Interviewer: What is the target, and where does the binder sit?

Designer: The target is the UPF0102 protein ESZ91_05785 from Bacillota. A 72-residue minibinder lies against a helical surface and a neighbouring loop. All structures and binding outcomes here are computed predictions, and none comes from an experiment.

Interviewer: The target sequence is: MRNSPQDLHKKILGEQGERLARKYLVKAGYKIVKTNYRTPAGEADIVAKEGATLVFIEVKTRTGDSYGSGADAVDGQKRRRYVKIAQFYLLREKISDTDVRFDVIEVQNGQIRHIISAFGA

The starting binder is: QTPAEDVREAFIDLEIGKEYFEAAGSLPSEFEKAERMLSDISSRSAAGELTEAEFDAALDEYEAYLQEILKR

Co-folded model of the target and the binder:
Amino acid sequence: MRNSPQDLHKKILGEQGERLARKYLVKAGYKIVKTNYRTPAGEADIVAKEGATLVFIEVKTRTGDSYGSGADAVDGQKRRRYVKIAQFYLLREKISDTDVRFDVIEVQNGQIRHIISAFGA
Amino acid sequence: QTPAEDVREAFIDLEIGKEYFEAAGSLPSEFEKAERMLSDISSRSAAGELTEAEFDAALDEYEAYLQEILKR
């Protein structure tokens, strides 16, 4: 069975975390452009604008005292993936000359930790 | 969304993926197979040769292959 109770629980928590992240972003003055933006190179949880800057955001929902965070560890493959996702967005939307940024939002126990510029191009 | 629309979007994404590597100066030859896979899906779908399930499965297989190329 592909949809175990544990898998459904993780999906619900992830959806709740993404809702909290979106609420936080709107309150902080961001404009949400896309959610769950899918490309062949991968998925961005939230695509938003802060002023003229296009921001691709990964939302990580942590339970209890999670001991590993993708936000604290950056590798070249993850960076390349996010760059490709941004390229798909820009080319699909026919956008040029836009600043692009990659953020992480960690959601733990209803609290937000927003890591601005978590990844570089 | 219709199969024809899915195929059109897939061709757009294929070209975007190729453009990324072309700008880097090296286009993986695996894109030739990806293009053949998608073209076959397009032709068979247009000819009415695929059920909905067969179309979805073929497109999923193609998308997985493209994803592997894009990991490079």
């Amino acid at each position: 069975m592909r949809n175990s109770p544990q898998d459904l629980h993780k999906k619900i928590l992830g959806e709740q975390g993404e809702r909290l992240a979106r609420k936080y972003l709107v309150k902080a003055g961001y404009k949400i452009v896309k959610t769950n933006y899918r490309t062949p190179a991968g998925e961005a949880d939230i695509v938003a604008k802060e002023g003229a800057t296009l921001v691709f955001i990964e939302v990580k929902t942590r339970t209890g005292d999670s001991y590993g965070s993708g936000a604290d560890a950056v590798d070249g493959q993850k960076r390349r993936r996010y760059v490709k996702i941004a390229q798909f967005y820009l080319l699909r939307e026919k956008i040029s000359d836009t600043d692009v940024r990659f953020d992480v939002i960690e959601v733990q126990n209803g609290q937000i930790r927003h890591i601005i510029s978590a990844f570089g191009a | 969304q219709t199969p024809a629309e899915d195929v059109r979007e897939a061709f757009i994404d294929l070209e975007i993926g190729k453009e990324y590597f072309e700008a880097a100066g090296s286009l993986p030859s695996e894109f030739e197979k990806a293009e053949r896979m998608l073209s076959d899906i397009s032709s068979r779908s247009a000819a009415g040769e695929l059920t909905e399930a067969e179309f979805d499965a073929a497109l999923d297989e193609y998308e997985a292959y493209l994803q592997e190329i894009l990991k490079r």

How do they meet?

Designer: On binder helix 1, D13 lies against target P40 and F88 and forms a salt bridge with R92. Binder I16 touches target F88 and L91, and binder Y20 meets target K84 and Q87. On helix 3, L66 touches target P40, while L70 covers target P40, A41 and F88. Binder L70 and the terminal R72 make backbone hydrogen bonds to target K84.

Interviewer: What does the first trial, L70F, do?

Designer: Predicted affinity rises, and this becomes the current lead. Phenylalanine keeps leucine's contacts with target P40, A41, F88 and K84, and its ring may fill that mostly nonpolar patch more fully. Elsewhere, binder E19 and Y20 reach target L91, Y20 hydrogen-bonds to target Q87, and binder D13 leaves target P40.

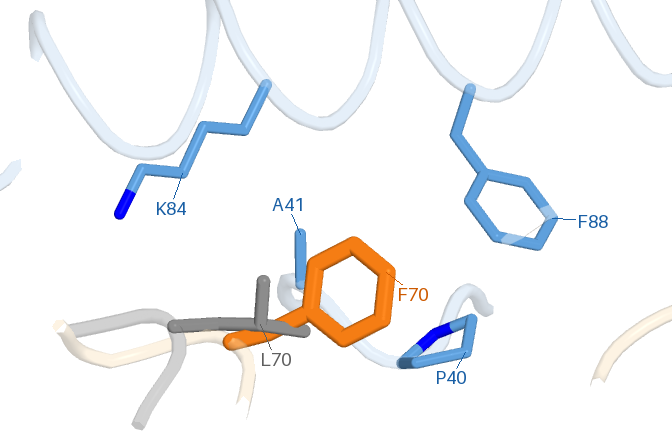
L70F is shown with the old side chain in gray, the new in orange, and target P40, A41, K84 and F88 in blue. The close-ups each come from a single predicted structure, whose polar contacts are dashed; the description keeps to bonds found in a majority of the models.

Interviewer: What about I16F with Y20Q, both on helix 1?

Designer: Predicted binding is greatly reduced. In the current lead, I16 rests on target F88 and R92, and Y20 on target Q87 and L91. The variant cannot be placed reliably, so its contacts are unknown. Crowding at 16 or lost nonpolar surface at 20 could be responsible.

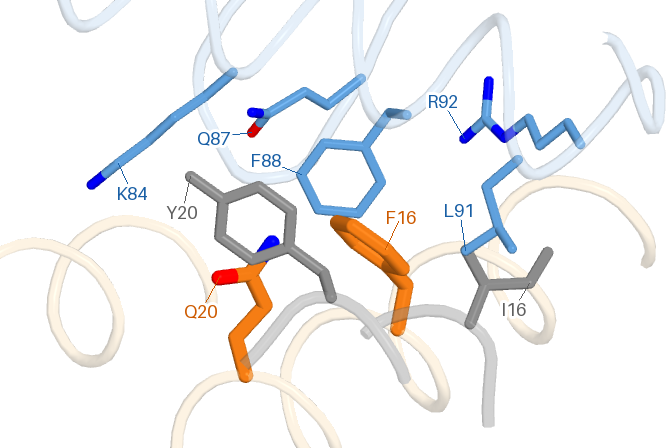
I16F and Y20Q appear with target K84, Q87, F88, L91 and R92.

Interviewer: And Y20T together with F70W?

Designer: Predicted affinity falls steeply, and no dependable binding arrangement emerges. Tryptophan may be too large for the spot phenylalanine occupies by target P40, A41 and F88, while threonine may be too short to replace tyrosine against target Q87 and L91. The trial cannot separate these effects.

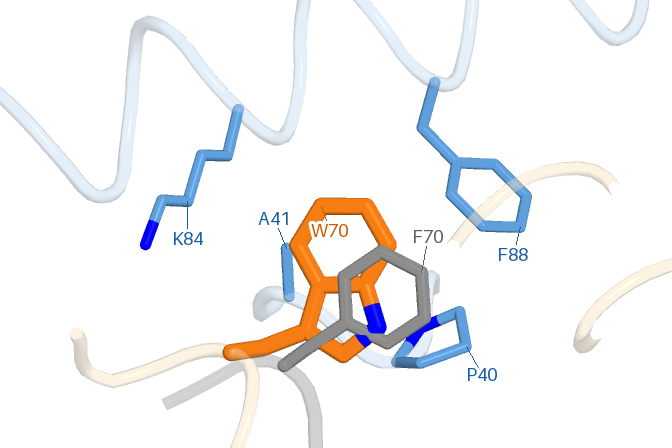
F70W is shown beside target P40, A41, K84 and F88.

Interviewer: How does D13Q with R72Q fare?

Designer: Predicted binding is essentially unchanged, so neither mutation is kept. Q13 gives up the salt bridge to target R92 but still touches F88, adds P40 and hydrogen-bonds to the backbone of target R38. Binder E9 now pairs with target R92, while Q72 loses the backbone bond to target K84. The gains plausibly offset the losses.

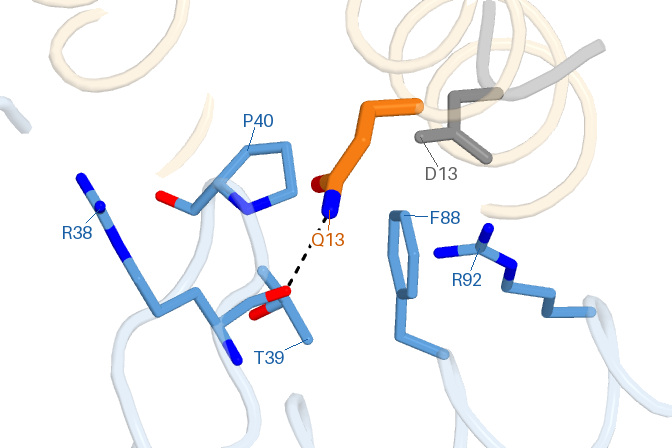
D13Q is drawn with target R38, T39, P40, F88 and R92.

Interviewer: What happens with D13E plus Q67W, the latter on helix 3?

Designer: The pair is expected to reduce affinity. In the current lead, D13 meets target F88 and R92, and Q67 touches target P40. Here the binder sits differently, with E13 forming a salt bridge to target K84 and W67 lying against target Q87 and F88. Glutamate preserves aspartate's charge, but in this combination it finds another partner.

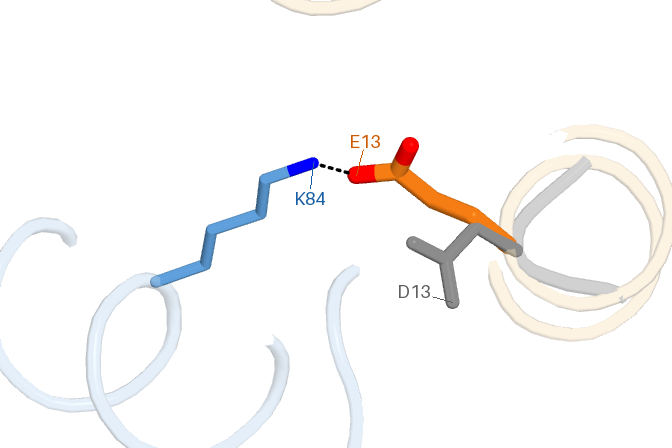
D13E appears near target K84, with the two binders superimposed.

Interviewer: What does K71W do by itself?

Designer: Predicted affinity falls. This helix 3 lysine only grazes target K84, and the variant's placement is uncertain, so the contacts do not explain the loss.

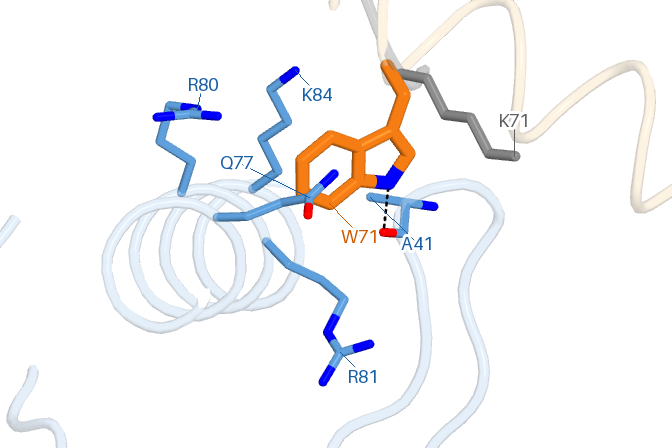
K71W is shown with target A41, Q77, R80, R81 and K84.

Interviewer: And K71R combined with R72E?

Designer: Predicted binding stays about level, and the current lead stands. R71 has no lasting contact where lysine brushed target K84. E72 replaces the backbone bond to that same target lysine with a salt bridge. The charges are complementary, but an exposed ion pair competes with water, which may be why it adds little.

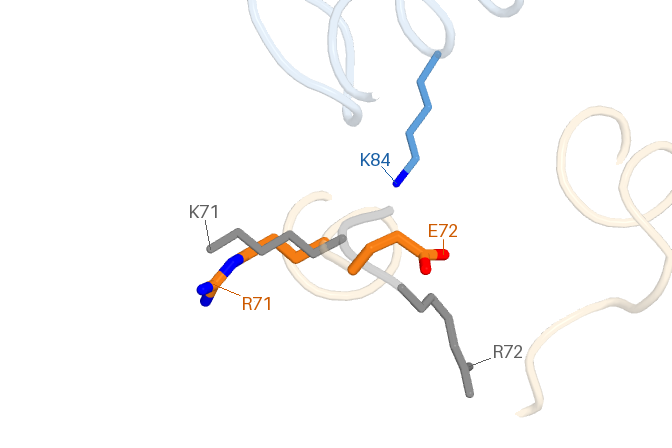
K71R and R72E are drawn alongside target K84.

Interviewer: How about two tryptophans, I16W and R72W?

Designer: They are expected to reduce affinity severely. Isoleucine's fit against target F88 and R92 and arginine's backbone bond to target K84 give way to a complex with no clear geometry. A bulky indole at 16 could push helix 1 away, although either mutation may contribute.

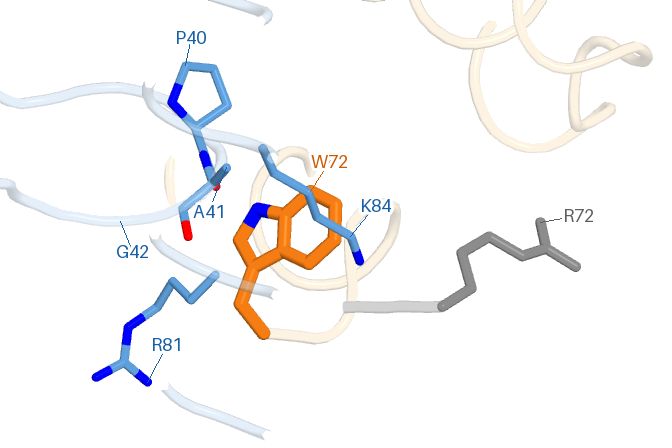
R72W is overlaid on the earlier design's pose, near target P40, A41, G42, R81 and K84.

Interviewer: What comes of F70M with R72Q?

Designer: Predicted binding is improved, and both mutations enter the current lead. M70 covers target P40, A41 and F88 as phenylalanine did, and both positions keep their backbone bonds to target K84. Binder D13 regains target P40, while binder E19 and Y20 release target L91 and Y20 loses its hydrogen bond to target Q87. Flexible methionine may mould to the patch better than a rigid ring, but its effect is not isolated.

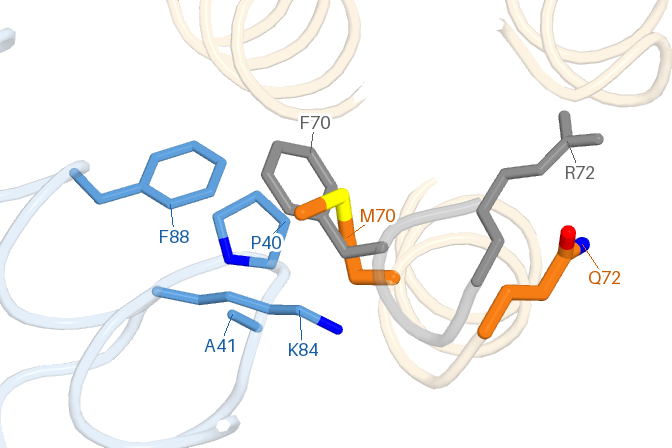
F70M and R72Q appear with target P40, A41, K84 and F88.

Interviewer: What is the result of G17I, on helix 1, with M70V?

Designer: Predicted affinity falls sharply, with no trustworthy placement for the binder. G17 sits just within reach of target F88, so isoleucine may collide there. Valine is shorter than methionine and less suited to a helix, so it may cover target P40, A41 and F88 poorly. Either could account for the drop.

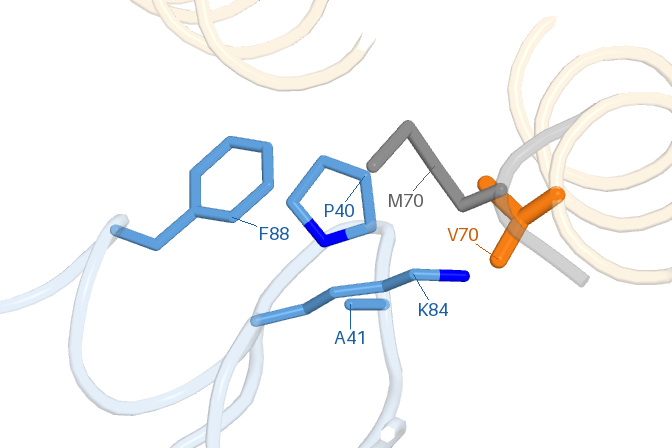
M70V is laid onto the earlier design's pose, beside target P40, A41, K84 and F88.

Interviewer: And I16F on its own?

Designer: Predicted binding is strongly reduced. In the current lead, isoleucine nestles among target F88, L91 and R92, whereas the phenylalanine variant has no well-defined position. This mutation is sufficient for a large loss without Y20Q, which suggests that the space does not accept a ring.

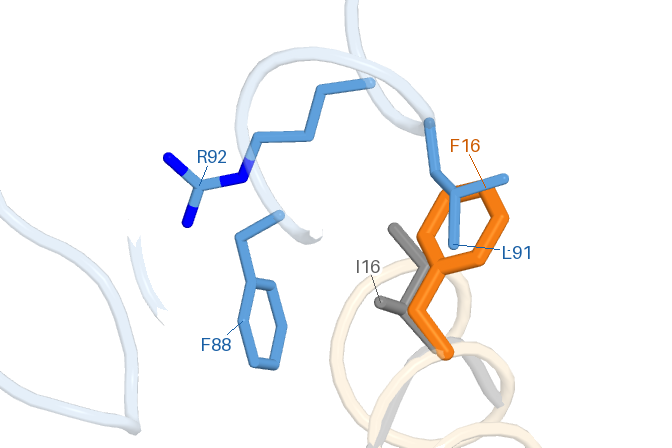
I16F is superimposed on the earlier design's pose, with target F88, L91 and R92.

Interviewer: What does D13L do?

Designer: It is expected to reduce affinity greatly. Aspartate touches target P40 and F88 while pairing with R92. Leucine has a similar shape but cannot form that salt bridge, and the variant's contacts are unresolved. Since glutamine is tolerated alongside R72Q, the need may be for a suitable polar group more than for the charge itself.

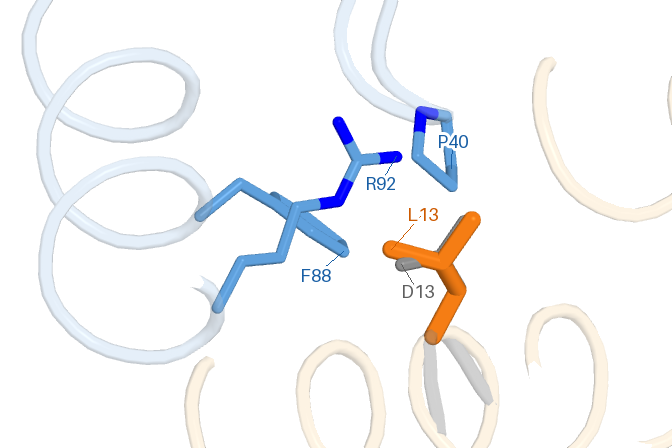
D13L is overlaid on the earlier design's pose, next to target P40, F88 and R92.

Interviewer: How does Q72V, at the binder's tail, turn out?

Designer: Predicted affinity falls a long way. The backbone hydrogen bond from position 72 to target K84 disappears, and valine only skims target R80 and K84, although binder M70 gains packing against that lysine. Valine branches close to the backbone and may reshape the tail. The lost bond alone seems insufficient as a reason, because the D13Q and R72Q variant also lacks it at no apparent cost.

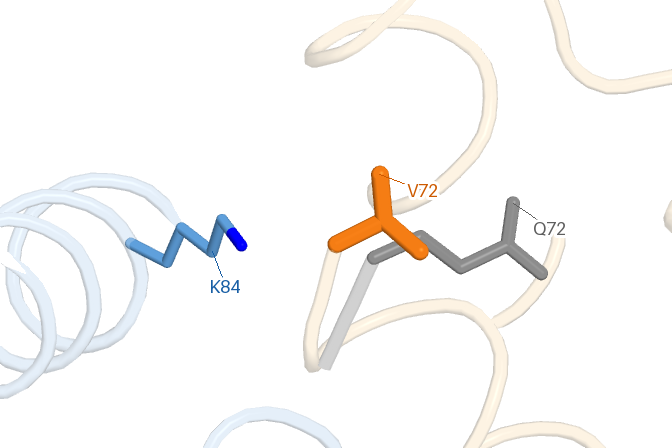
Q72V is shown near target K84.

Interviewer: What about I16L?

Designer: Predicted binding is reduced by a wide margin. Leucine matches isoleucine in size and is similarly nonpolar, yet the fit against target F88, L91 and R92 gives way to an uncertain placement. Taken with the phenylalanine result, this suggests that the site is sensitive to shape, down to where the side chain branches.

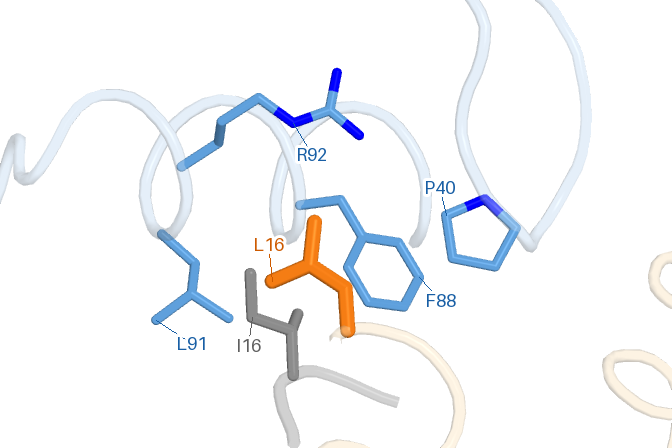
I16L is drawn with target P40, F88, L91 and R92.

Interviewer: And I16Y paired with M70V?

Designer: Predicted affinity falls heavily, and no credible complex forms in the model. Binder I16 and M70 both touch target F88, from different helices. Adding a ring at one and shortening the other may spoil both contacts, though their shares of the loss are unknown.

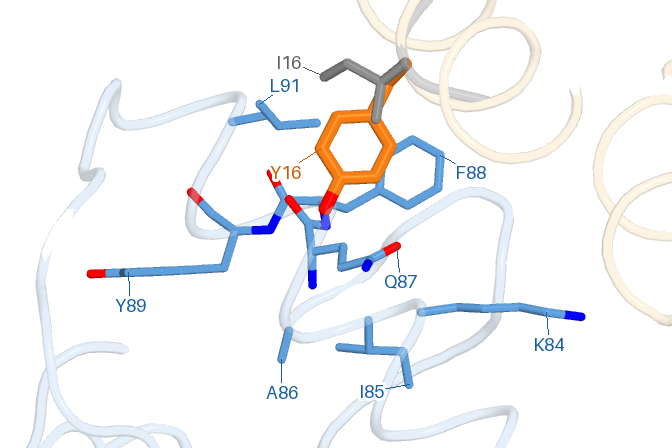
I16Y is laid onto the earlier design's pose, with target residues including K84, Q87, F88 and L91.

Interviewer: What follows from D13G with G17S?

Designer: Together they are expected to reduce affinity substantially, and the binder's position is left undetermined. Glycine at 13 removes the side chain that meets target P40, F88 and R92, and may loosen the helix. Serine at 17 adds a hydroxyl close to target F88, where it may be unwelcome. Neither is tested alone.

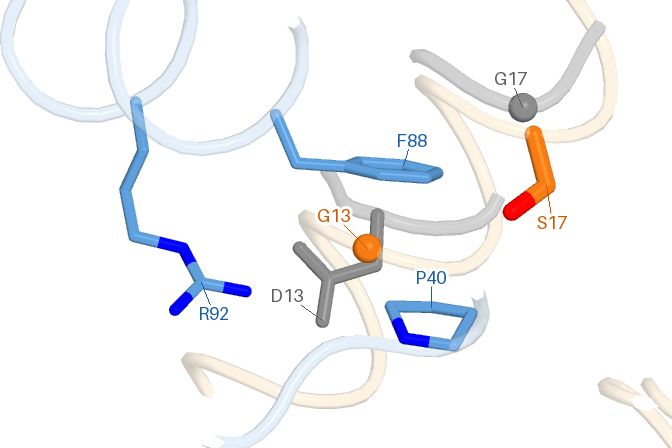
D13G and G17S appear beside target P40, F88 and R92.

Interviewer: How do E19L and Y20I, neighbours on helix 1, fare?

Designer: Predicted affinity rises greatly, making this the current lead. E19 only brushes target L91, and L19 has no persistent contact. Position 20 moves from target K84 and Q87 as tyrosine to Q87 and F88 as isoleucine. A compact nonpolar group against F88 is a plausible source of the gain, but leucine could also help by removing a charge or steadying the helix, so the credit belongs to the pair.

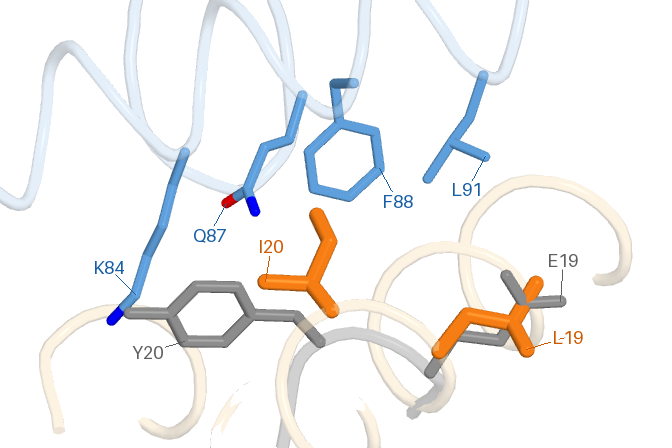
E19L and Y20I are shown with target K84, Q87, F88 and L91.

Interviewer: Which design comes out best overall?

Designer: That one, which carries E19L, Y20I, L70M and R72Q relative to the start. Its predicted binding is much improved over the starting binder's, and its interface is modelled with confidence. Its sequence is: QTPAEDVREAFIDLEIGKLIFEAAGSLPSEFEKAERMLSDISSRSAAGELTEAEFDAALDEYEAYLQEIMKQ

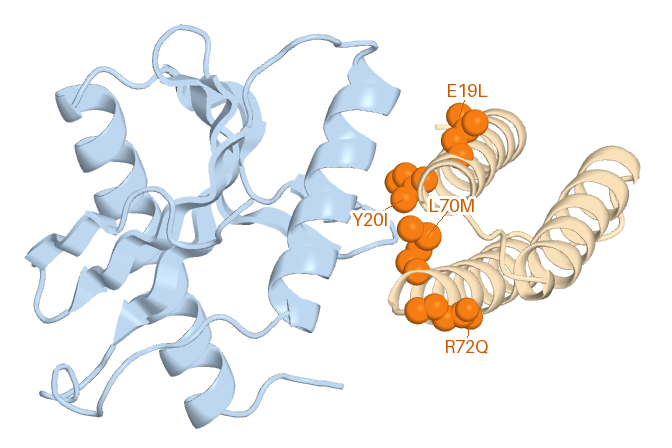
The whole final complex shows the target in pale blue and the binder in pale orange, with side chains that differ from the start as orange spheres.

Interviewer: So what does this target want from a binder?

Designer: The predictions favor closely fitted nonpolar side chains around target F88, with polar partners for target R92 and K84 at the edges. On binder helix 1, that means isoleucine at 16, and isoleucine at 20 together with leucine at 19. Aspartate at 13 supplies the salt bridge to target R92, though glutamine is tolerated in a variant where binder E9 takes over that role. On helix 3, L66 and Q67 rest on target P40, and position 70 does best with methionine, seen with Q72, followed by phenylalanine. At the binder's tail, glutamine, arginine and glutamate at 72 can all engage target K84.

The predictions argue against leucine or phenylalanine at binder position 16, leucine at 13, tryptophan at 71 and valine at 72, each of which is unfavorable alone. Larger rings at 16, replacements for glycine at 17, glutamine or threonine at 20, and valine or tryptophan at 70 also look risky, but that evidence comes only from paired mutations. Around target F88, the shape of a side chain appears to matter as much as its hydrophobicity.